Designing a nanobody against an actinomycete head decoration protein

The target is a head decoration protein from Actinomycetes, or possibly a single domain of it. The binding site consists of a short helical stretch, nearby loops and a little of a strand.

Target sequence: MTDIGVYETQFQSENLAWDLSSPGVPFTDGGTLDVSLFTQAQHFAKGYIPAGTVLGKKTSTGLLGPYLNTASDGRETAVGILRASVHVIQPNGTQKAKVGCALLKAFAVISVSKLPFTSATAAAGGYIDTAGQADLPTIFFAA

Starting nanobody sequence: DVQLVESGGGLVQPGGSLRLSCAASESIASMKKMAWYRQGPGEQRELVAVIADSGKAAYADSVKGRFTISRDNAKNMVYLLMSNLRPEDTAVYYCNRNPKGPWGQGTQVTVSS

Backbone model:
């Protein structure tokens, strides 16, 4: 029995300038986004949540939303960084409720200045701050 | 529910050093993050430093290279070692694990020649 764990991604043309990691080194994991925790104007104005979005986990559901240090539902602790952009608007124009995703959890090197969000552009979260950097002990944040 | 008491503030000249202490009424070993904040006169409270239960620390840009946060789980203490102090560091310093509060009385640090 052959045991092959090969990921095929159709989104290799992503803007991943924020990811300074050596290929194959970072640890990634699977998760499920709760799209209702994101704001269309801030997080998916173009119909997708971009790679580089900083994620927190809502304790009550186990689902992922934008990290925000002032949240109180579990998302105040950063758990990873969205590895690939996730389309959340369907071809018929409706918003998905939940979407599977991949997130970087460890052993990555991240350029903070090239991440998609800041506190100015996404006050509802999904950006990295000092507190979020401490949550991710094996991810290295460079300017 | 957790009582956090800040101490170690005082008057110091520019370039001087202070060590702030935060004593917890309960074990801090289970606390995911502990942080120091500061609030200058007429300013909003800002995060200065944070230390996670893993021991990883992170700092605001304004204090990187000058301040060091540490935690001692055995003593239920969090510390902030402040070096090369500047007049801009004058503030009331608060220790907290929850950025929404509640806040203690803090400890005053005044940097003045």
């Amino acid at each position: 029995m052959t045991d092959i764990g090969v990921y095929e991604t159709q989104f290799q043309s992503e803007n991943l300038a924020w990811d300074l990691s050596s290929p194959g080194v970072p640890f990634t994991d699977g998760g499920t986004l709760d799209v209702s925790l994101f704001t269309q104007a801030q997080h998916f104005a173009k119909g997708y949540i971009p790679a580089g979005t900083v994620l927190g986990k809502k304790t009550s559901t186990g689902l992922l939303g934008p990290y925000l240090n002032t949240a109180s539902d579990g998302r105040e602790t950063a758990v990873g960084i969205l590895r690939a952009s996730v389309h959340v608007i369907q071809p018929n124009g409706t918003q998905k409720a939940k979407v599977g995703c991949a997130l970087l959890k460890a052993f990555a090197v991240i350029s903070v200045s090239k991440l998609p969000f800041t506190s100015a552009t996404a006050a509802a979260g999904g950006y990295i701050d000092t507190a979020g950097q401490a949550d991710l002990p094996t991810i290295f944040f460079a300017a | 529910d957790v009582q956090l008491v800040e101490s170690g503030g005082g008057l110091v000249q520019p370039g001087g050093s202070l060590r702030l202490s935060c004593a917890a009424s309960e074990s801090i070993a289970s606390m995911k993050k502990m942080a120091w904040y500061r609030q200058g006169p007429g300013e909003q409270r800002e995060l200065v430093a944070v230390i996670a239960d893993s021991g990883k620390a992170a700092y605001a840009d304004s204090v990187k290279g000058r301040f060091t946060i540490s935690r001692d789980n055995a003593k239920n203490m969090v510390y902030l070692l402040m070096s090369n102090l500047r007049p801009e560091d004058t503030a009331v310093y608060y220790c907290n694990r929850n950025p929404k509060g509640p806040w203690g009385q803090g400890t005053q640090v005044t940097v003045s020649s």

Residues are numbered sequentially along each chain, so the nanobody does not follow an antibody numbering scheme. All structures and binding outcomes here are computational estimates, and none has been measured.

In the starting model, the binder's Val50, Ala52 and Ala58 in CDR2 and its framework residue Leu47 cover Thr130 and Ala134 of the target helix. Binder Ser54 and Lys56 lie where that helix runs into a loop around Pro137. From CDR1, Lys33 reaches the target's Asn69, Glu76 and Asp135, while Pro99 and Lys100 of CDR3 rest against the target's Asn69 and Thr70. Each variant is made from the best design so far, called the parent, and is compared with it.

1. Lys32→His, in CDR1, is disfavored by the calculation. The parent's lysine only grazes target Thr77, and with histidine the nanobody cannot be placed reliably on the target. So light a contact does not explain the loss. The starting design remains the parent.

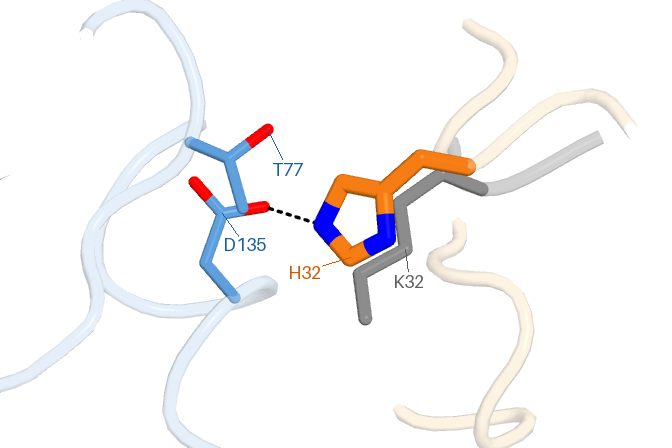
Lys32→His beside target Thr77 and Asp135, with the old side chain in gray, the new one in orange and the target residues in blue. Only one of the repeated predictions is pictured each time, with dashes for its possible hydrogen bonds; the description keeps to bonds found in a majority of the models.

2. Ala58→His, in CDR2, is computed to be strongly unfavorable. The alanine's methyl group rests on Thr130 of the target helix, whereas the histidine variant has no well-defined binding mode. A bulky, polar ring may be hard to fit against the helix, although there is no dependable structure to confirm this. Ala58 stays.

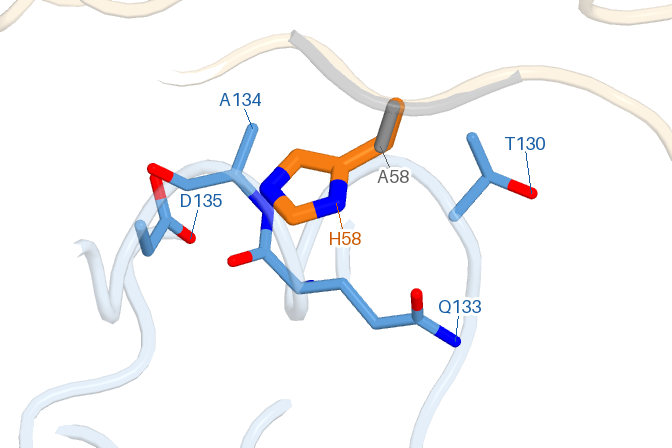
Ala58→His, laid onto the parent's pose, with target Thr130, Gln133, Ala134 and Asp135.

3. Lys32→Arg is strongly disfavored by the calculation. In place of a complex where lysine brushes target Thr77, the prediction gives only an uncertain arrangement. Arginine keeps the positive charge, which suggests that charge alone is not what the lysine supplies. The mutation is dropped.

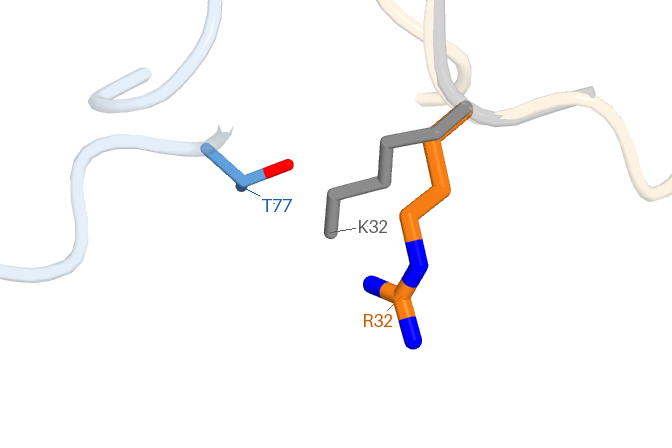
Lys32→Arg, superimposed on the parent's pose, near target Thr77.

4. For Lys32→Ser, the computed result is strongly unfavorable. Serine removes both the charge and the long chain that reached toward target Thr77, and the docking becomes unreliable. Since small and large replacements both lose, crowding is unlikely to be the whole cause. The parent keeps its lysine.

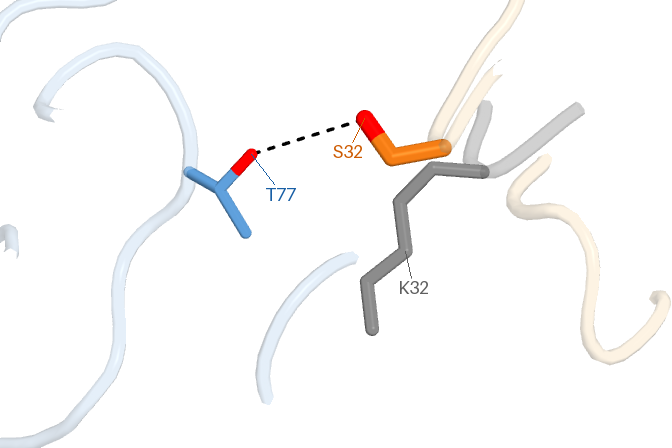
Lys32→Ser with target Thr77.

5. Ala58→Val is favored by the calculation. Where alanine meets only target Thr130, valine also lies against Gln133 and Ala134, and the binder's Val50 gains a contact with target Ala131. A compact, branched, nonpolar side chain probably fills the space along the helix without the bulk or polarity of histidine. This variant becomes the parent.

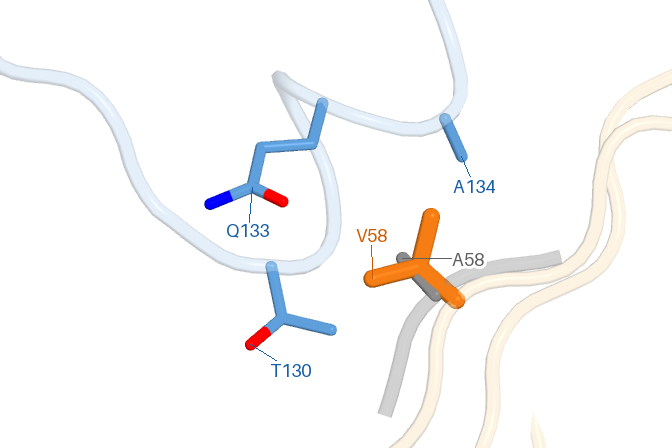
Ala58→Val with target Thr130, Gln133 and Ala134.

6. Lys32→Arg, now on the parent carrying Val58, is computed to be unfavorable. This time the complex is well defined, and arginine makes fuller contact with target Thr77 than lysine does. Extra contact therefore need not mean better predicted binding, and the source of the penalty remains unclear. Lys32 is retained.

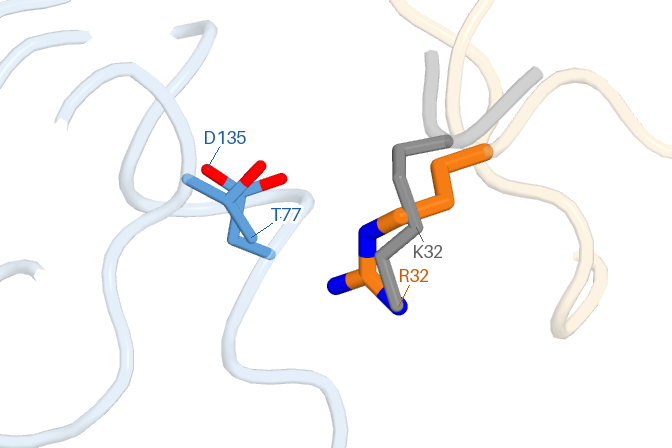
Lys32→Arg with target Thr77 and Asp135.

7. Lys56→Met, in CDR2, is strongly disfavored by the calculation. The lysine lies against target Ala134 and Pro137 and donates hydrogen bonds to the backbone of Gln133, Leu136 and Ile139. Carbonyl oxygens exposed at the end of a helix are natural partners for its ammonium group. Methionine has a similar shape but cannot donate these bonds, which may be why the variant finds no convincing position on the target. The parent is unchanged.

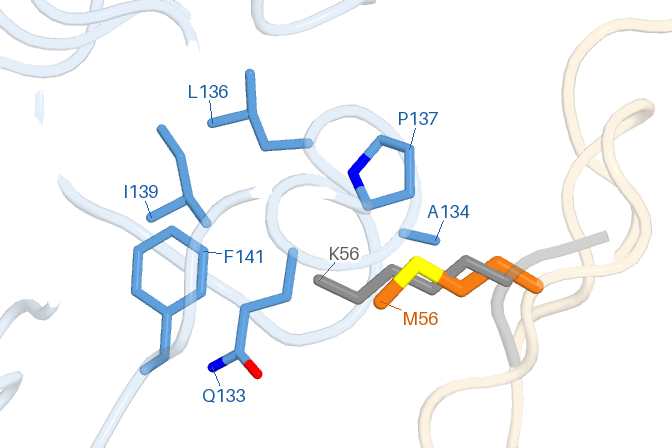
Lys56→Met among target Gln133, Ala134, Leu136, Pro137, Ile139 and Phe141.

8. With Tyr59→Ser, in CDR2, the computed outcome is favorable. Both side chains make only marginal contact with target Thr130, so the contacts do not account for the gain. A smaller or more polar residue might help the neighboring stretch of CDR2 settle against the helix. Ser59 joins Val58 in the parent.

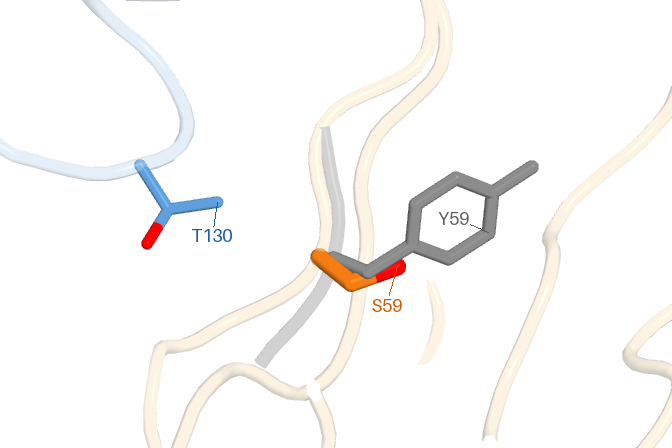
Tyr59→Ser beside target Thr130.

9. Lys33→His, in CDR1, is computed to be strongly unfavorable. The lysine ties separate parts of the target together: it hydrogen-bonds to Asn69 and the Glu76 backbone in the loops, rests against Ala131 and Asp135 in the helix, and forms a salt bridge with Asp135. The histidine variant yields no trustworthy complex. Being shorter and mostly uncharged, histidine probably cannot sustain this network, and it is not kept.

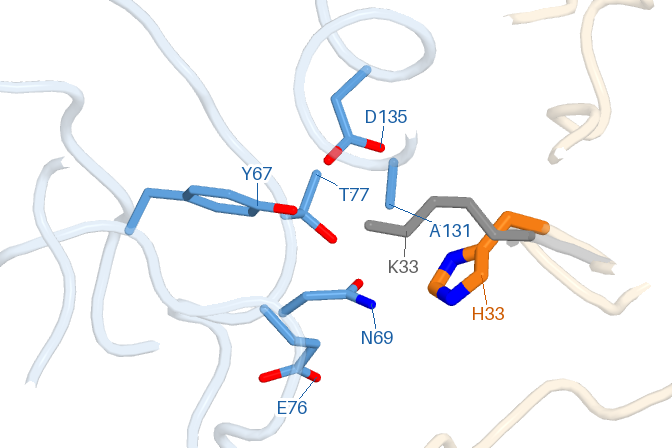
Lys33→His, overlaid on the parent's pose, with target Tyr67, Asn69, Glu76, Thr77, Ala131 and Asp135.

10. Ser59→Leu is disfavored by the calculation. Leucine, like serine, merely skims target Thr130, so the contacts again offer no explanation. Serine's advantage over both tyrosine and leucine suggests that this peripheral position suits a small, polar residue. Ser59 stays.

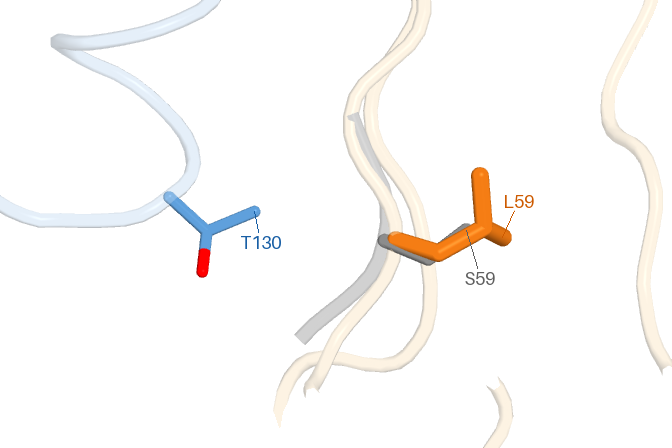
Ser59→Leu beside target Thr130.

11. Val58→Pro is computed to be about neutral. Proline covers target Thr130, Gln133 and Ala134 just as valine does. Binder Leu47 adds a contact with target Ala131, and binder Lys56 now also leans on Gln133, without a net predicted benefit. Either compact nonpolar side chain seems to fit here, and the parent keeps valine.

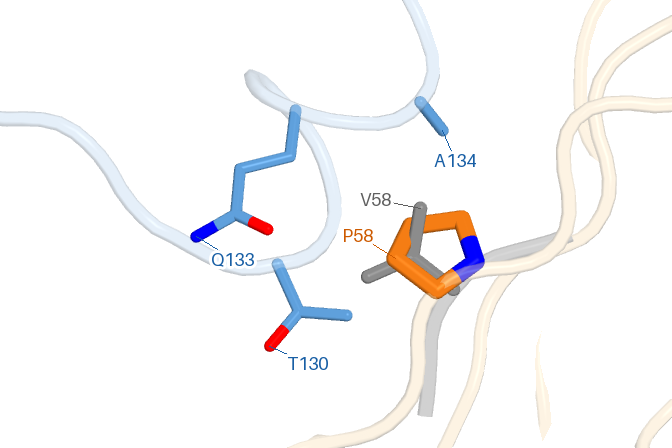
Val58→Pro with target Thr130, Gln133 and Ala134.

12. For Lys33→Arg, the calculation returns an unfavorable result. Arginine preserves the hydrogen bonds to target Asn69 and the Glu76 backbone, the contact with Ala131 and the salt bridge to Asp135. It adds a hydrogen bond to target Tyr67 but loses the close packing against Asp135. Its broad, flat guanidinium group may fit this space less well than lysine's small tip, despite having the same charge. Lys33 is retained.

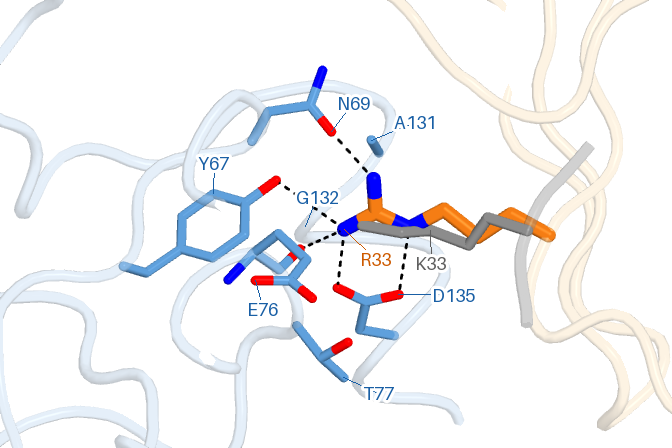
Lys33→Arg among target Tyr67, Asn69, Glu76, Ala131 and Asp135.

13. Lys56→Val is computed to be strongly unfavorable. Valine still touches target Pro137, but the backbone hydrogen bonds are gone, and neither it nor binder Ala52 contacts target Ala134. Together with the methionine result, this suggests that nonpolar contact, from a long or a short side chain, cannot replace lysine's charged tip. The mutation is discarded.

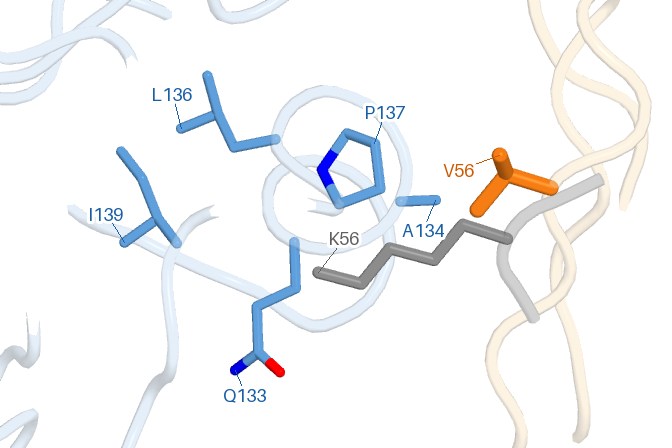
Lys56→Val with target Gln133, Ala134, Leu136, Pro137 and Ile139.

14. Pro99→Asn, in CDR3, is favored by the calculation. In the parent, proline rests on target Asn69 and Thr70, whereas asparagine has no persistent contact of its own. The gains appear on either side: binder Asn98 now hydrogen-bonds to target Asn69, and binder Lys100 trades its contact with Thr70 for a salt bridge to target Glu76. Releasing proline's backbone constraint plausibly lets these neighbors turn toward polar partners. Asn99 is carried forward.

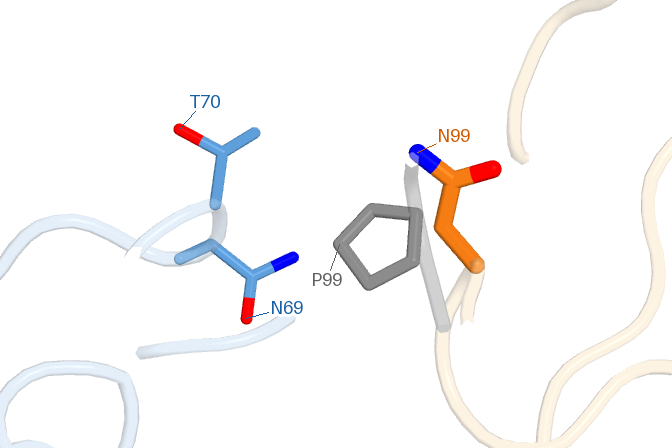
Pro99→Asn with target Asn69 and Thr70.

15. Ala29→Ser, in CDR1, makes essentially no difference in the calculation. Neither residue keeps a lasting contact with the target, so the added hydroxyl presumably has no partner there. The parent keeps Ala29.

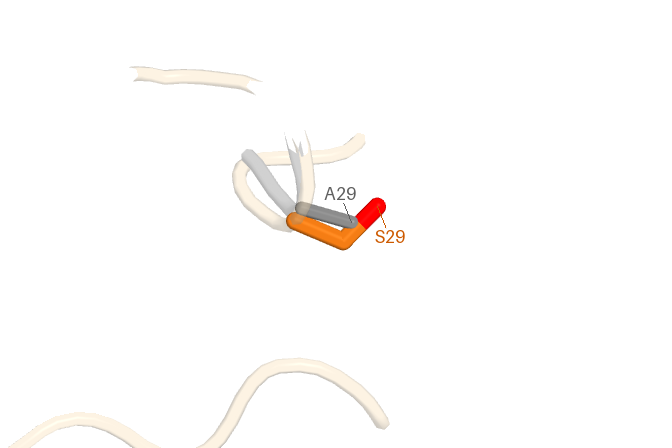
Ala29→Ser, with no target residue close enough to be drawn.

16. Ser30→Gly, also in CDR1, is computed to be roughly neutral. This position stays clear of the target before and after the mutation, and removing its side chain has no evident effect on predicted binding. Ser30 stays.

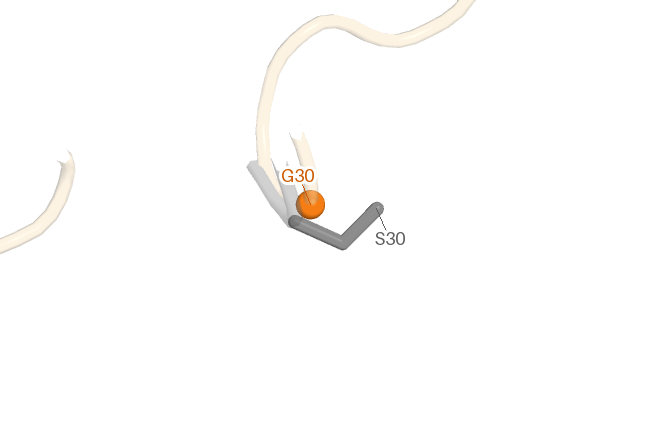
Ser30→Gly, with no target residue near enough to show.

The best design overall carries Ala58→Val, Tyr59→Ser and Pro99→Asn. The calculation strongly favors it over the starting nanobody, and its interface is predicted with confidence.

Final nanobody sequence: DVQLVESGGGLVQPGGSLRLSCAASESIASMKKMAWYRQGPGEQRELVAVIADSGKAVSADSVKGRFTISRDNAKNMVYLLMSNLRPEDTAVYYCNRNNKGPWGQGTQVTVSS

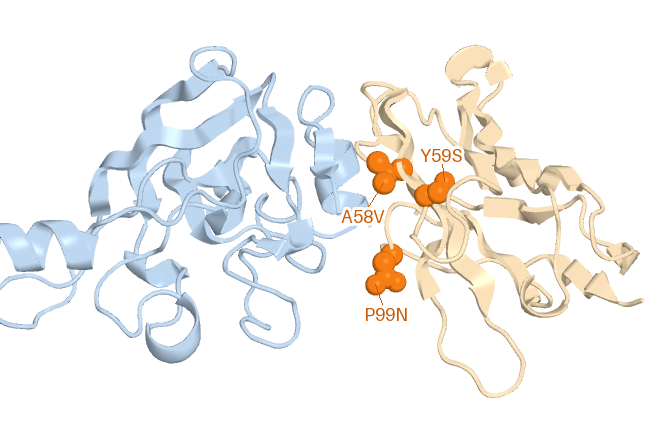
The whole final complex, with the target in pale blue, the binder in pale orange and the side chains that differ from the start as orange spheres.

Against this target, the predictions favor a binder anchored by lysines at positions 33 and 56. Lys33 links the target's Asp135 to Asn69 and the Glu76 backbone, and even arginine falls short there. Lys56 bonds to the target backbone at the end of the helix, where nonpolar replacements carry a large predicted cost.

Over the helix itself, the predictions favor a nonpolar surface formed by binder Leu47, Val50, Ala52 and position 58, with Ser54 alongside on target Pro137. Valine or proline suits position 58, whereas alanine seems too small and histidine is best avoided. At binder position 59, small, polar serine is preferred to tyrosine or leucine.

In CDR3, asparagine is favored over proline at position 99, apparently because Asn98 can then reach target Asn69 and Lys100 can pair with target Glu76. In the final model, Lys100 also bonds to the backbone of target Ala71. In CDR1, the small changes tried at positions 29 and 30 bring no computed gain, while the predictions favor keeping Lys32 over histidine, arginine or serine, despite how little of the target it touches.